# Mutating a nanobody against an HMA domain-containing protein

The target is an HMA domain-containing protein from the Microgenomates group.

Target sequence: MKTGRAEAEGADAEANSMSEPHIQTVRISGITCGACVRLITRKLSQMEEVDAVVSVDLNGLVHAAVNKTCTEEDFEQALTGTLYTVESIQ

Starting nanobody, numbered sequentially along the chain: QVQLQESGGGLVQAGGSLRLSCAASGRSISDYNMGWFRQAPGKEREFVAAVLASTGRIYNADSVKGRFTISRDNAKNTVSLQMNSLKPEDTAVYYCAAFRYDPETDELLLYWGQGTQVTVSS

In silico complex, binder last:
Amino acid sequence: MKTGRAEAEGADAEANSMSEPHIQTVRISGITCGACVRLITRKLSQMEEVDAVVSVDLNGLVHAAVNKTCTEEDFEQALTGTLYTVESIQ
Amino acid sequence: QVQLQESGGGLVQAGGSLRLSCAASGRSISDYNMGWFRQAPGKEREFVAAVLASTGRIYNADSVKGRFTISRDNAKNTVSLQMNSLKPEDTAVYYCAAFRYDPETDELLLYWGQGTQVTVSS
């Protein structure tokens, strides 16, 4: 019996659960036009954690398919150098 | 252009099942991520499920995980949503979506179907 591997698999199971692919819905302020949508889409699509940007609307609602849960800080880091800020993650 | 048409909606008892289908035309869906969204009266449209074109990876909203299964059939140019263990909270208009990000133009190509009503009675 391999106790260390069982412990690792247990920890991996917990990590798998936390890193399981899912959608995060993010509200971003400052969006006023289609050019804003394109810039935000580009910035978010560059994140290693983001597998796909599903939608970005003019009301600031973004659906992002992520391979690992991102914080508001992670999303704001991706928007560094822009006027857009993260209001919330739903 | 991709045109999407949903079918399979209807009235079902809580605990029941439905299978939604989305037929695509105009272009092959093989290069498109496919997904389902839903919108209940008075609420914002919410994500339900998606399957990526490149990896086949599947995403499910937490509220439907374990109950709904998205699948795609590139040969038939369709995507489906198997909905099991339905709850009254699942009552909504369900929309099929096709989406793809083009890194050369920074465009999110996003196409929506017309929607199909699902009503789950208690």

All structures and binding effects here come from computation, not measurement.

## Tyr59→Val + Tyr101→Leu

Would Tyr59→Val + Tyr101→Leu count as affinity maturation? No, it erodes predicted affinity, and the starting design remains the current lead.

In CDR2, Tyr59 lies against the target's Pro21, His22, Ile23 and Ala65 and hydrogen-bonds to its Asp51. In CDR3, Tyr101 rests on Thr41 and Ser45 of a target helix. Smaller aliphatic side chains may cover these surfaces poorly, but the mutant cannot be placed reliably, and either mutation could be responsible.

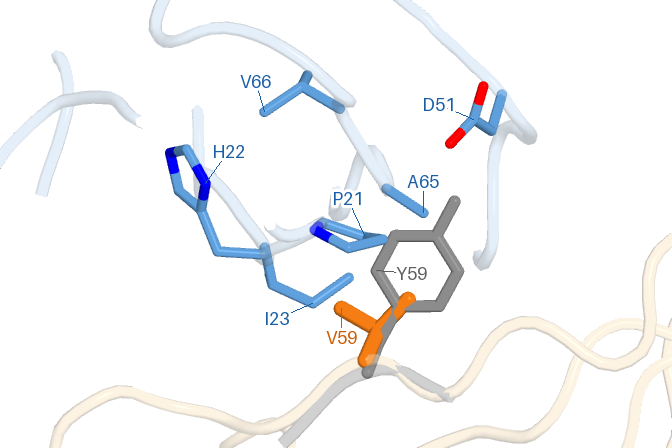
Tyr59→Val, with the old side chain in gray, the new one in orange, and target residues including Pro21, Ile23 and Asp51 in blue. Throughout, dashed lines are the polar contacts of just the one model drawn; the description keeps to bonds found in a majority of the models.

## Tyr32→Phe + Tyr101→Lys

Could Tyr32→Phe + Tyr101→Lys strengthen the nanobody's hold? No, predicted binding stays about level, and neither mutation is kept.

Position 32, in CDR1, makes no lasting contact with either side chain. Lys101 meets target Thr41 and Ser45 as the tyrosine does, while binder Leu110 picks up target Ser55. Lysine's methylene chain can apparently stand in for the ring.

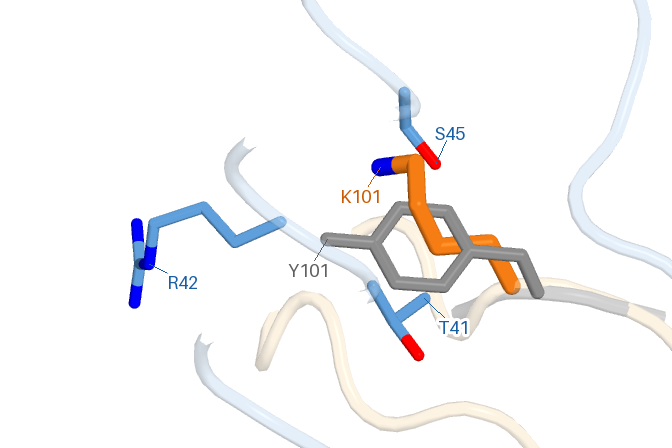
Tyr101→Lys beside target Thr41, Arg42 and Ser45.

## Phe99→Tyr + Tyr101→Gln

Does Phe99→Tyr + Tyr101→Gln represent an improvement? No, computed binding is neither clearly better nor worse, so the current lead stands.

The mutant adds a hydroxyl to the CDR3 ring that touches target Val54 and puts an amide in place of the ring facing the helix. Its binding geometry is uncertain, so we cannot say whether those contacts survive.

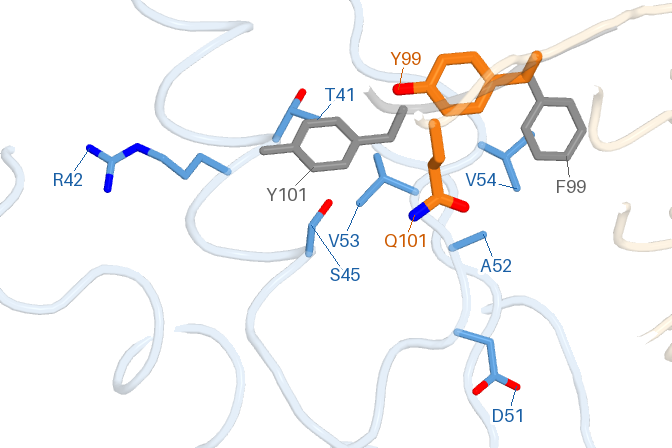
Phe99→Tyr + Tyr101→Gln laid onto the earlier design's pose, near target Thr41, Ser45 and Val54.

## Arg57→Lys + Phe99→Leu

Does Arg57→Lys + Phe99→Leu lose or gain affinity relative to the current lead? It gains a great deal in the prediction and becomes the current lead.

In CDR2, Lys57 keeps arginine's salt bridge to target Asp51 but lets go of target Pro21. Where Phe99 touches only Val54, Leu99 lies along Val53, Val54 and Ser55 of the target strand. Binder Phe37 loses target Val54, but binder Leu52, Asp106 and Leu108 gain target Ala52, Arg38 and Val37, respectively. A branched side chain at 99 may let the surfaces settle together, though this mutant alone cannot separate the two mutations.

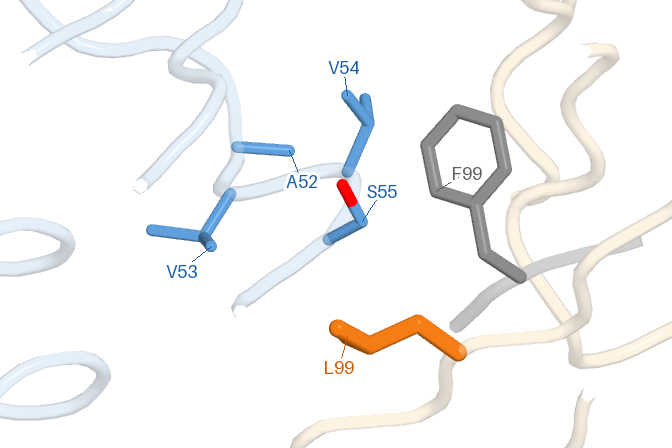
Phe99→Leu against the target strand from Ala52 to Ser55.

## Asp106→Glu + Leu108→Phe

Is binding preserved, improved or reduced after Asp106→Glu + Leu108→Phe? It is predicted to be reduced, and the pair is dropped.

In CDR3, Asp106 forms salt bridges with target Arg38 and Arg42, whereas the longer glutamate holds only Arg42. Phe108 covers the same target residues as leucine: Val37, Arg38 and Thr41. The lost bridge is a plausible cause, since keeping a charge does not keep its position, but the ring's bulk may also matter.

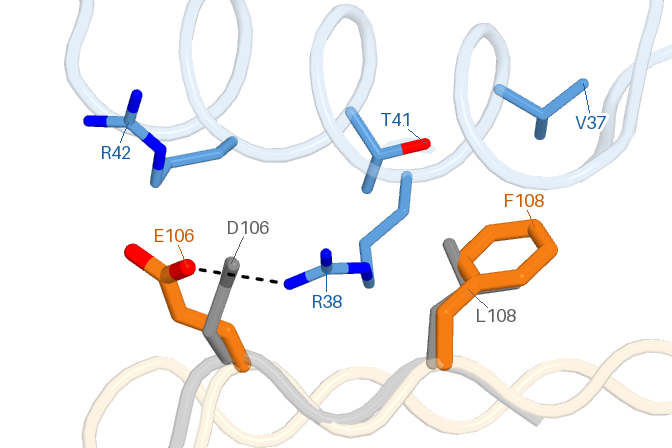
Asp106→Glu + Leu108→Phe beside target Val37, Arg38, Thr41 and Arg42.

## Lys57→Met

Would Lys57→Met mature the nanobody's affinity? Yes, modelled affinity rises, and this mutant is now the current lead.

Methionine gives up the salt bridge to target Asp51 and leans on target Pro21. Elsewhere, binder Leu110 gains target Val56, and binder Phe47 loses target His63. An exposed salt bridge often earns little because both charges must shed water, which may be why a nonpolar contact serves better here.

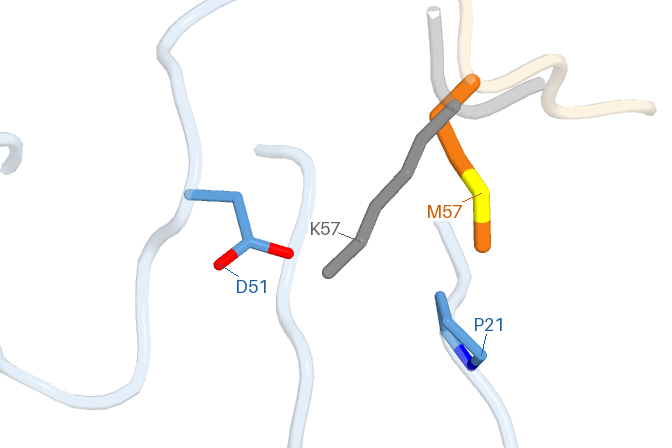
Lys57→Met with target Pro21 and Asp51.

## Tyr59→Gln + Tyr101→Glu

Could Tyr59→Gln + Tyr101→Glu boost binding? No, it is expected to reduce binding sharply, and the current lead is unchanged.

The mutant removes the rings that cover the target's Pro21, His22, Ile23 and Ala65 on one side and its Thr41, Arg42 and Ser45 on the other. No dependable complex emerges. Since position 101 has accepted lysine and glutamine, suspicion falls on losing Tyr59, although a negative charge at 101 could also hurt.

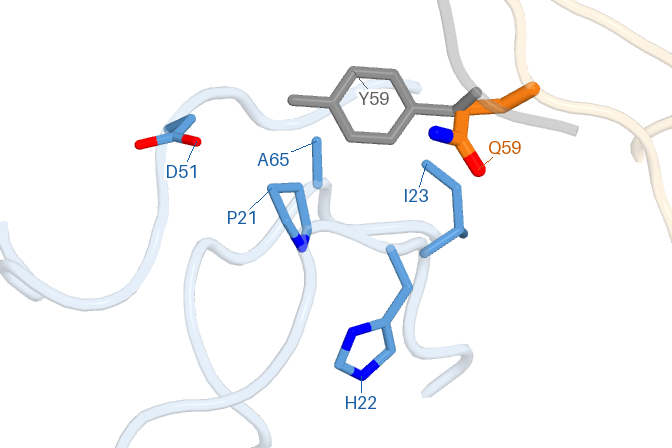
Tyr59→Gln near target Pro21, His22, Ile23, Asp51 and Ala65.

## Ser28→Thr + Leu110→Tyr

Is Ser28→Thr + Leu110→Tyr an improvement in binding? Yes, a predicted improvement, and both mutations enter the current lead.

In CDR3, Tyr110 keeps leucine's contact with target Val56 and also reaches target Val37. Binder Asn33 and Leu99 gain target Val54 and Val56, respectively, and framework Glu44 trades contact with target Leu61 for a hydrogen bond to target Gln90. Position 28, in CDR1, has no stable contact before or after, so the tyrosine's reach is a tempting but unproven explanation.

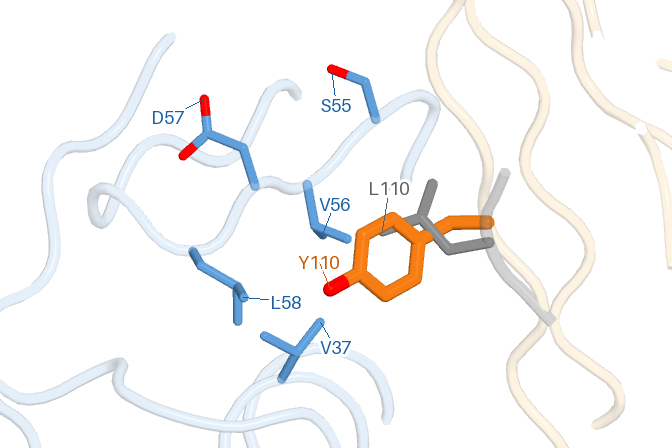
Leu110→Tyr among target Val37, Ser55, Val56 and Asp57.

## Ala50→Pro + Tyr59→Ser

Can you tell whether Ala50→Pro + Tyr59→Ser gains or loses affinity? It loses heavily in the computation and is set aside.

Ala50, in CDR2, only grazes target Val54, but proline there could distort the binder's own strand. Serine at 59 is much too short to span the tyrosine's patch around target Ile23. Both explanations are inferences, since the mutant has no trustworthy pose.

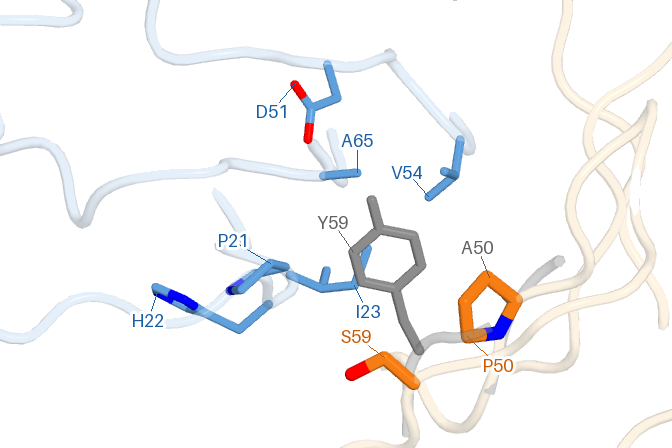
Ala50→Pro + Tyr59→Ser laid onto the earlier design's pose, near target Pro21, Ile23, Val54 and Ala65.

## Ile29→Leu + Ile58→Thr + Tyr110→Leu

Does Ile29→Leu + Ile58→Thr + Tyr110→Leu preserve, improve or reduce binding? It improves computed binding, and the mutant takes over as the current lead.

Leu110 retains target Val56 and gives up target Val37. The recent gains by binder Asn33 and Leu99 disappear, while binder Leu52 picks up target Ala65. Positions 29 and 58 make no persistent target contact in either form. These contacts do not explain the improvement, and they caution us against crediting Tyr110 for the earlier one.

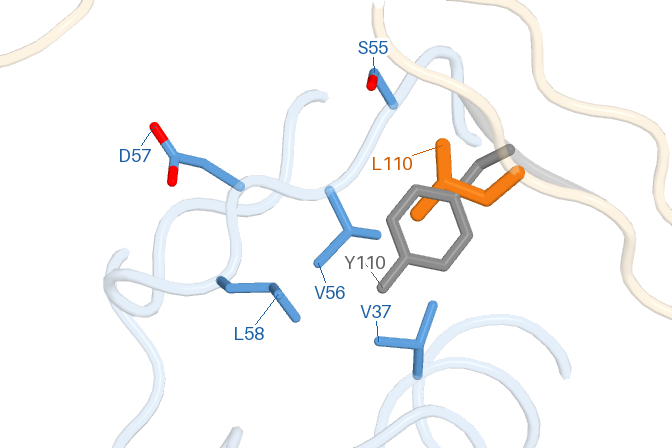
Tyr110→Leu near target Val37, Ser55 and Val56.

## Ala50→Val + Leu108→Tyr

Would you call Ala50→Val + Leu108→Tyr affinity-maturing? No, predicted affinity erodes badly, so we keep the current lead.

Val50 still touches target Val54, and Tyr108 still meets target Val37, Arg38 and Thr41. But binder Asn33 loses its hydrogen bond to the backbone of target Val53, and binder Phe37 and Leu52 lose target His63 and Ala65, respectively. New contacts from binder Phe47 and Tyr59 do not compensate. Perhaps the added bulk nudges the nanobody out of its seat.

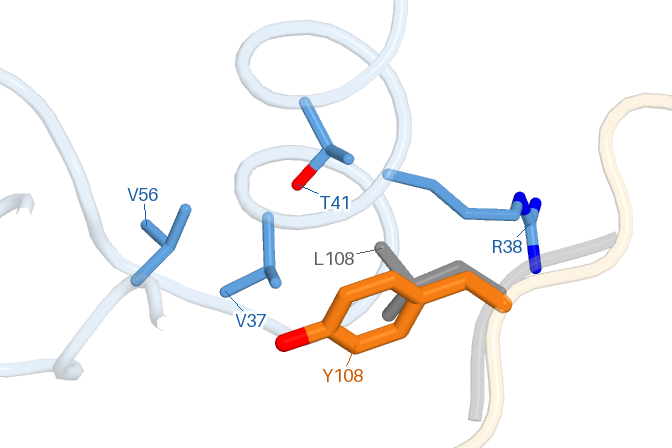
Leu108→Tyr beside target Val37, Arg38, Thr41 and Val56.

## Leu52→Phe + Asp106→Gly + Leu110→Arg

Might Leu52→Phe + Asp106→Gly + Leu110→Arg tighten binding? No, modelled binding is far weaker, and none of these is carried forward.

Without a reliable pose, we can reason only from the old contacts. Glycine cannot form salt bridges with target Arg38 and Arg42, Arg110 brings charge to a position facing target Val56, and Phe52 may crowd target Ala52 and Ala65. Any of these could contribute.

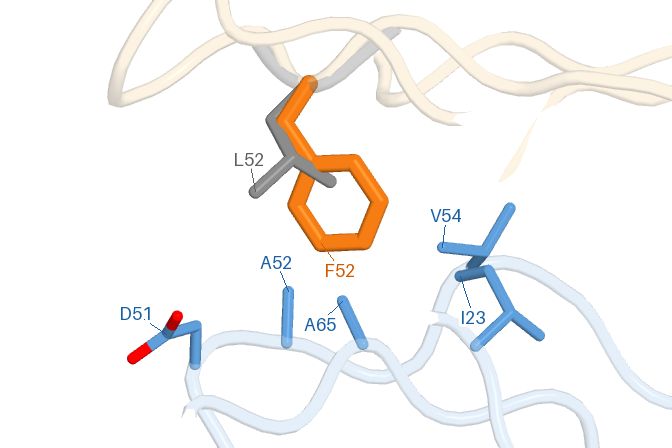
Leu52→Phe laid onto the earlier design's pose, near target Ala52, Val54 and Ala65.

## Leu99→Phe + Asp106→Ala

Does Leu99→Phe + Asp106→Ala improve on the current lead? No, it is a large predicted regression and is discarded.

Phe99 keeps target Val54 but loses the flanking Val53 and Ser55, and binder Asn33 again loses its hydrogen bond. Ala106 merely brushes the target arginines that aspartate pairs with. Contacts suffer on both strand and helix, so we cannot yet apportion the blame.

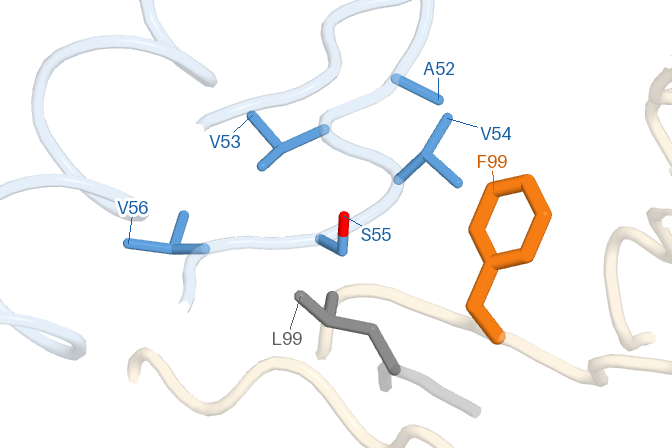
Leu99→Phe along target Ala52 to Val56.

## Leu110→Gln

Is affinity lost or gained with Leu110→Gln? The prediction is a loss, so leucine stays.

Glutamine replaces nonpolar contact with target Val56 by a hydrogen bond to that residue's backbone, while framework Trp112 loses its own bond to the same backbone. Binder Phe47 gains target His63, and binder Asp106 adds a backbone hydrogen bond with target Arg38. Despite these additions, the mutant seems to sacrifice useful packing just to swap one hydrogen bond for another.

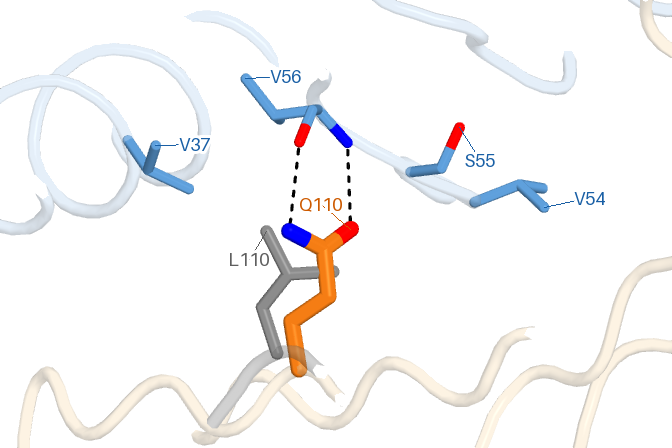
Leu110→Gln with target Val37, Val54, Ser55 and Val56.

## Leu99→Phe

Is binding preserved, improved or reduced by Leu99→Phe alone? It is greatly reduced in the model, and the current lead holds.

The ring touches target Val53 and Val54 but misses Ser55. Binder Asn33 loses its hydrogen bond, binder Phe37 shifts from target Ser55 to Val54, and binder Leu52 leaves target Ala65. A regained bond from binder Tyr59 to target Asp51 does not rescue it. With the mutation isolated, we can infer that the ring fits this strand poorly, and that leucine probably drove much of the gain from Arg57→Lys + Phe99→Leu.

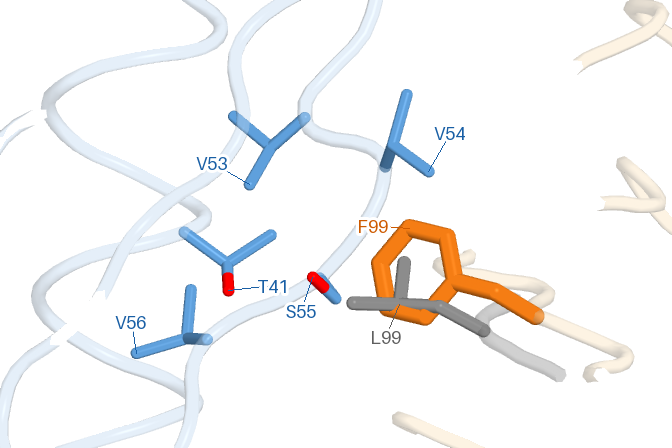
Leu99→Phe near target Thr41 and Val53 to Val56.

## Leu99→Asp

Would Leu99→Asp be an affinity-maturing change? No, computed affinity falls steeply, and the mutation is not kept.

Aspartate resembles leucine in shape, but it would press a charge against the target's Val53, Val54 and Ser55, with no positive partner among them. The mutant's placement is uncertain, yet the result suggests that position 99 needs nonpolar character as well as modest size.

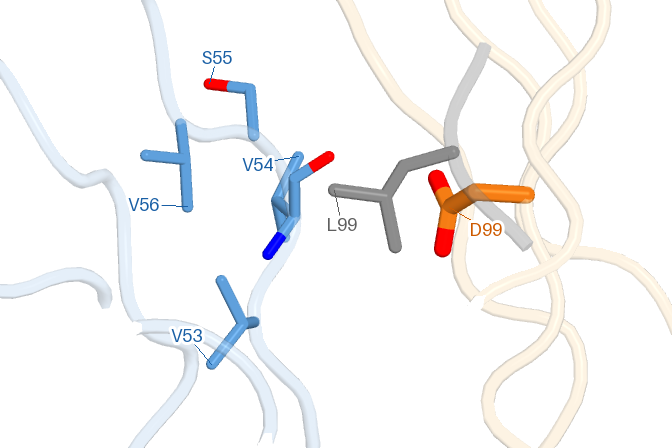
Leu99→Asp beside target Val53, Val54, Ser55 and Val56.

## Thr58→Ile + Leu99→Phe

Could Thr58→Ile + Leu99→Phe enhance binding? No, binding is expected to drop markedly, leaving the current lead in place.

Position 58 still has no steady partner on the target. Phe99 retreats to target Val54 alone, and binder Asn33, Ala50 and Leu52 each lose contact, while binder Phe37 and Tyr59 gain some. Restoring the original isoleucine evidently does not make phenylalanine acceptable.

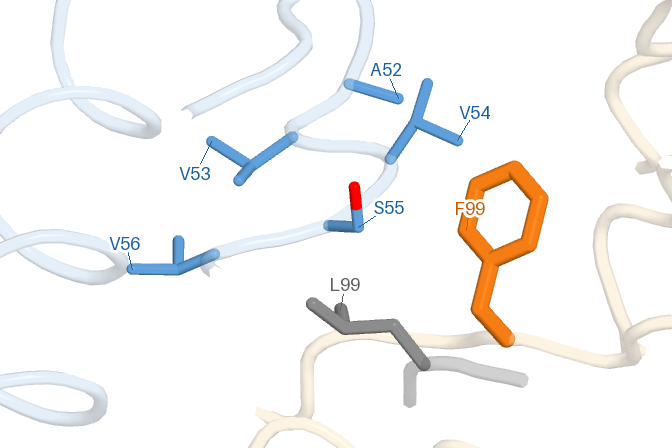
Leu99→Phe facing the target strand around Val54.

## Ala50→Trp + Leu99→Trp + Leu108→Val

Does Ala50→Trp + Leu99→Trp + Leu108→Val make a better binder? No, the prediction is a severe regression, and the mutant is dropped.

Binder Ala50 and Leu99 both touch target Val54, so tryptophans there probably compete for limited room. Val108 also has less reach toward the target helix. No convincing pose is available to test either idea.

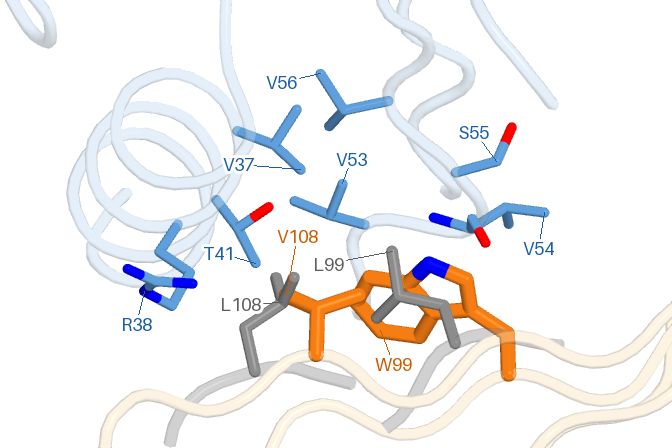
Leu99→Trp + Leu108→Val with target Val37, Arg38, Thr41 and Val53 to Val56.

## Leu52→Arg

Which way does Leu52→Arg move affinity relative to the current lead? Predicted affinity falls a long way, so leucine is retained.

Arginine abandons target Ala52 and Ala65 and lies against target Asp51 without forming a salt bridge. Binder Asn33 gains target Val54, but the small nonpolar patch appears to be worth more. A nearby opposite charge does not guarantee a useful ion pair.

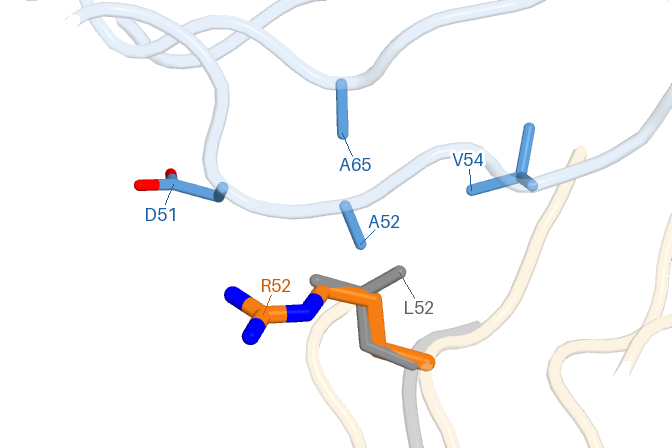
Leu52→Arg near target Asp51, Ala52, Val54 and Ala65.

## What does this target want from a binder?

The best design carries Ser28→Thr + Ile29→Leu + Arg57→Met + Ile58→Thr + Phe99→Leu. It is predicted to bind far better than the starting nanobody, and its interface is modelled with confidence.

Final sequence: QVQLQESGGGLVQAGGSLRLSCAASGRTLSDYNMGWFRQAPGKEREFVAAVLASTGMTYNADSVKGRFTISRDNAKNTVSLQMNSLKPEDTAVYYCAALRYDPETDELLLYWGQGTQVTVSS

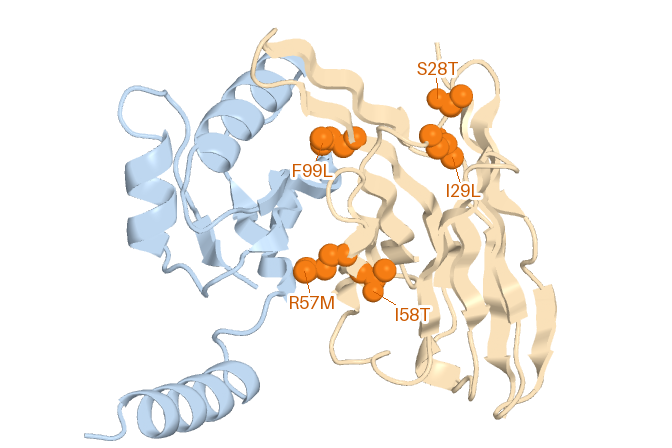
The whole final complex, with the target in pale blue, the binder in pale orange, and side chains that differ from the start as orange spheres.

The predictions favor a close, mostly nonpolar fit along the target strand from Ala52 to Val56. The clearest preference is leucine at binder position 99, where phenylalanine and aspartate each cost a great deal. Leucine also beats arginine at 52 and glutamine at 110. Binder Asn33 and Trp112 hydrogen-bond to the strand's backbone, while framework Phe37 and Phe47 add packing and Glu44 pairs with target Arg27.

Around target Pro21, the predictions favor methionine over lysine at binder position 57, and probably tyrosine at 59. At the target helix, they favor Asp106 for the arginines and Leu108 beside it, while position 101 appears more forgiving. The case for Tyr59, Asp106, Leu108 and a small Ala50 rests on combined mutations, and the separate contributions of positions 28, 29 and 58 are unknown.

The predictions argue against extra bulk facing target Val54, against charged or polar replacements for the leucines on the strand, and against giving up nonpolar contact just to add a hydrogen bond or salt bridge.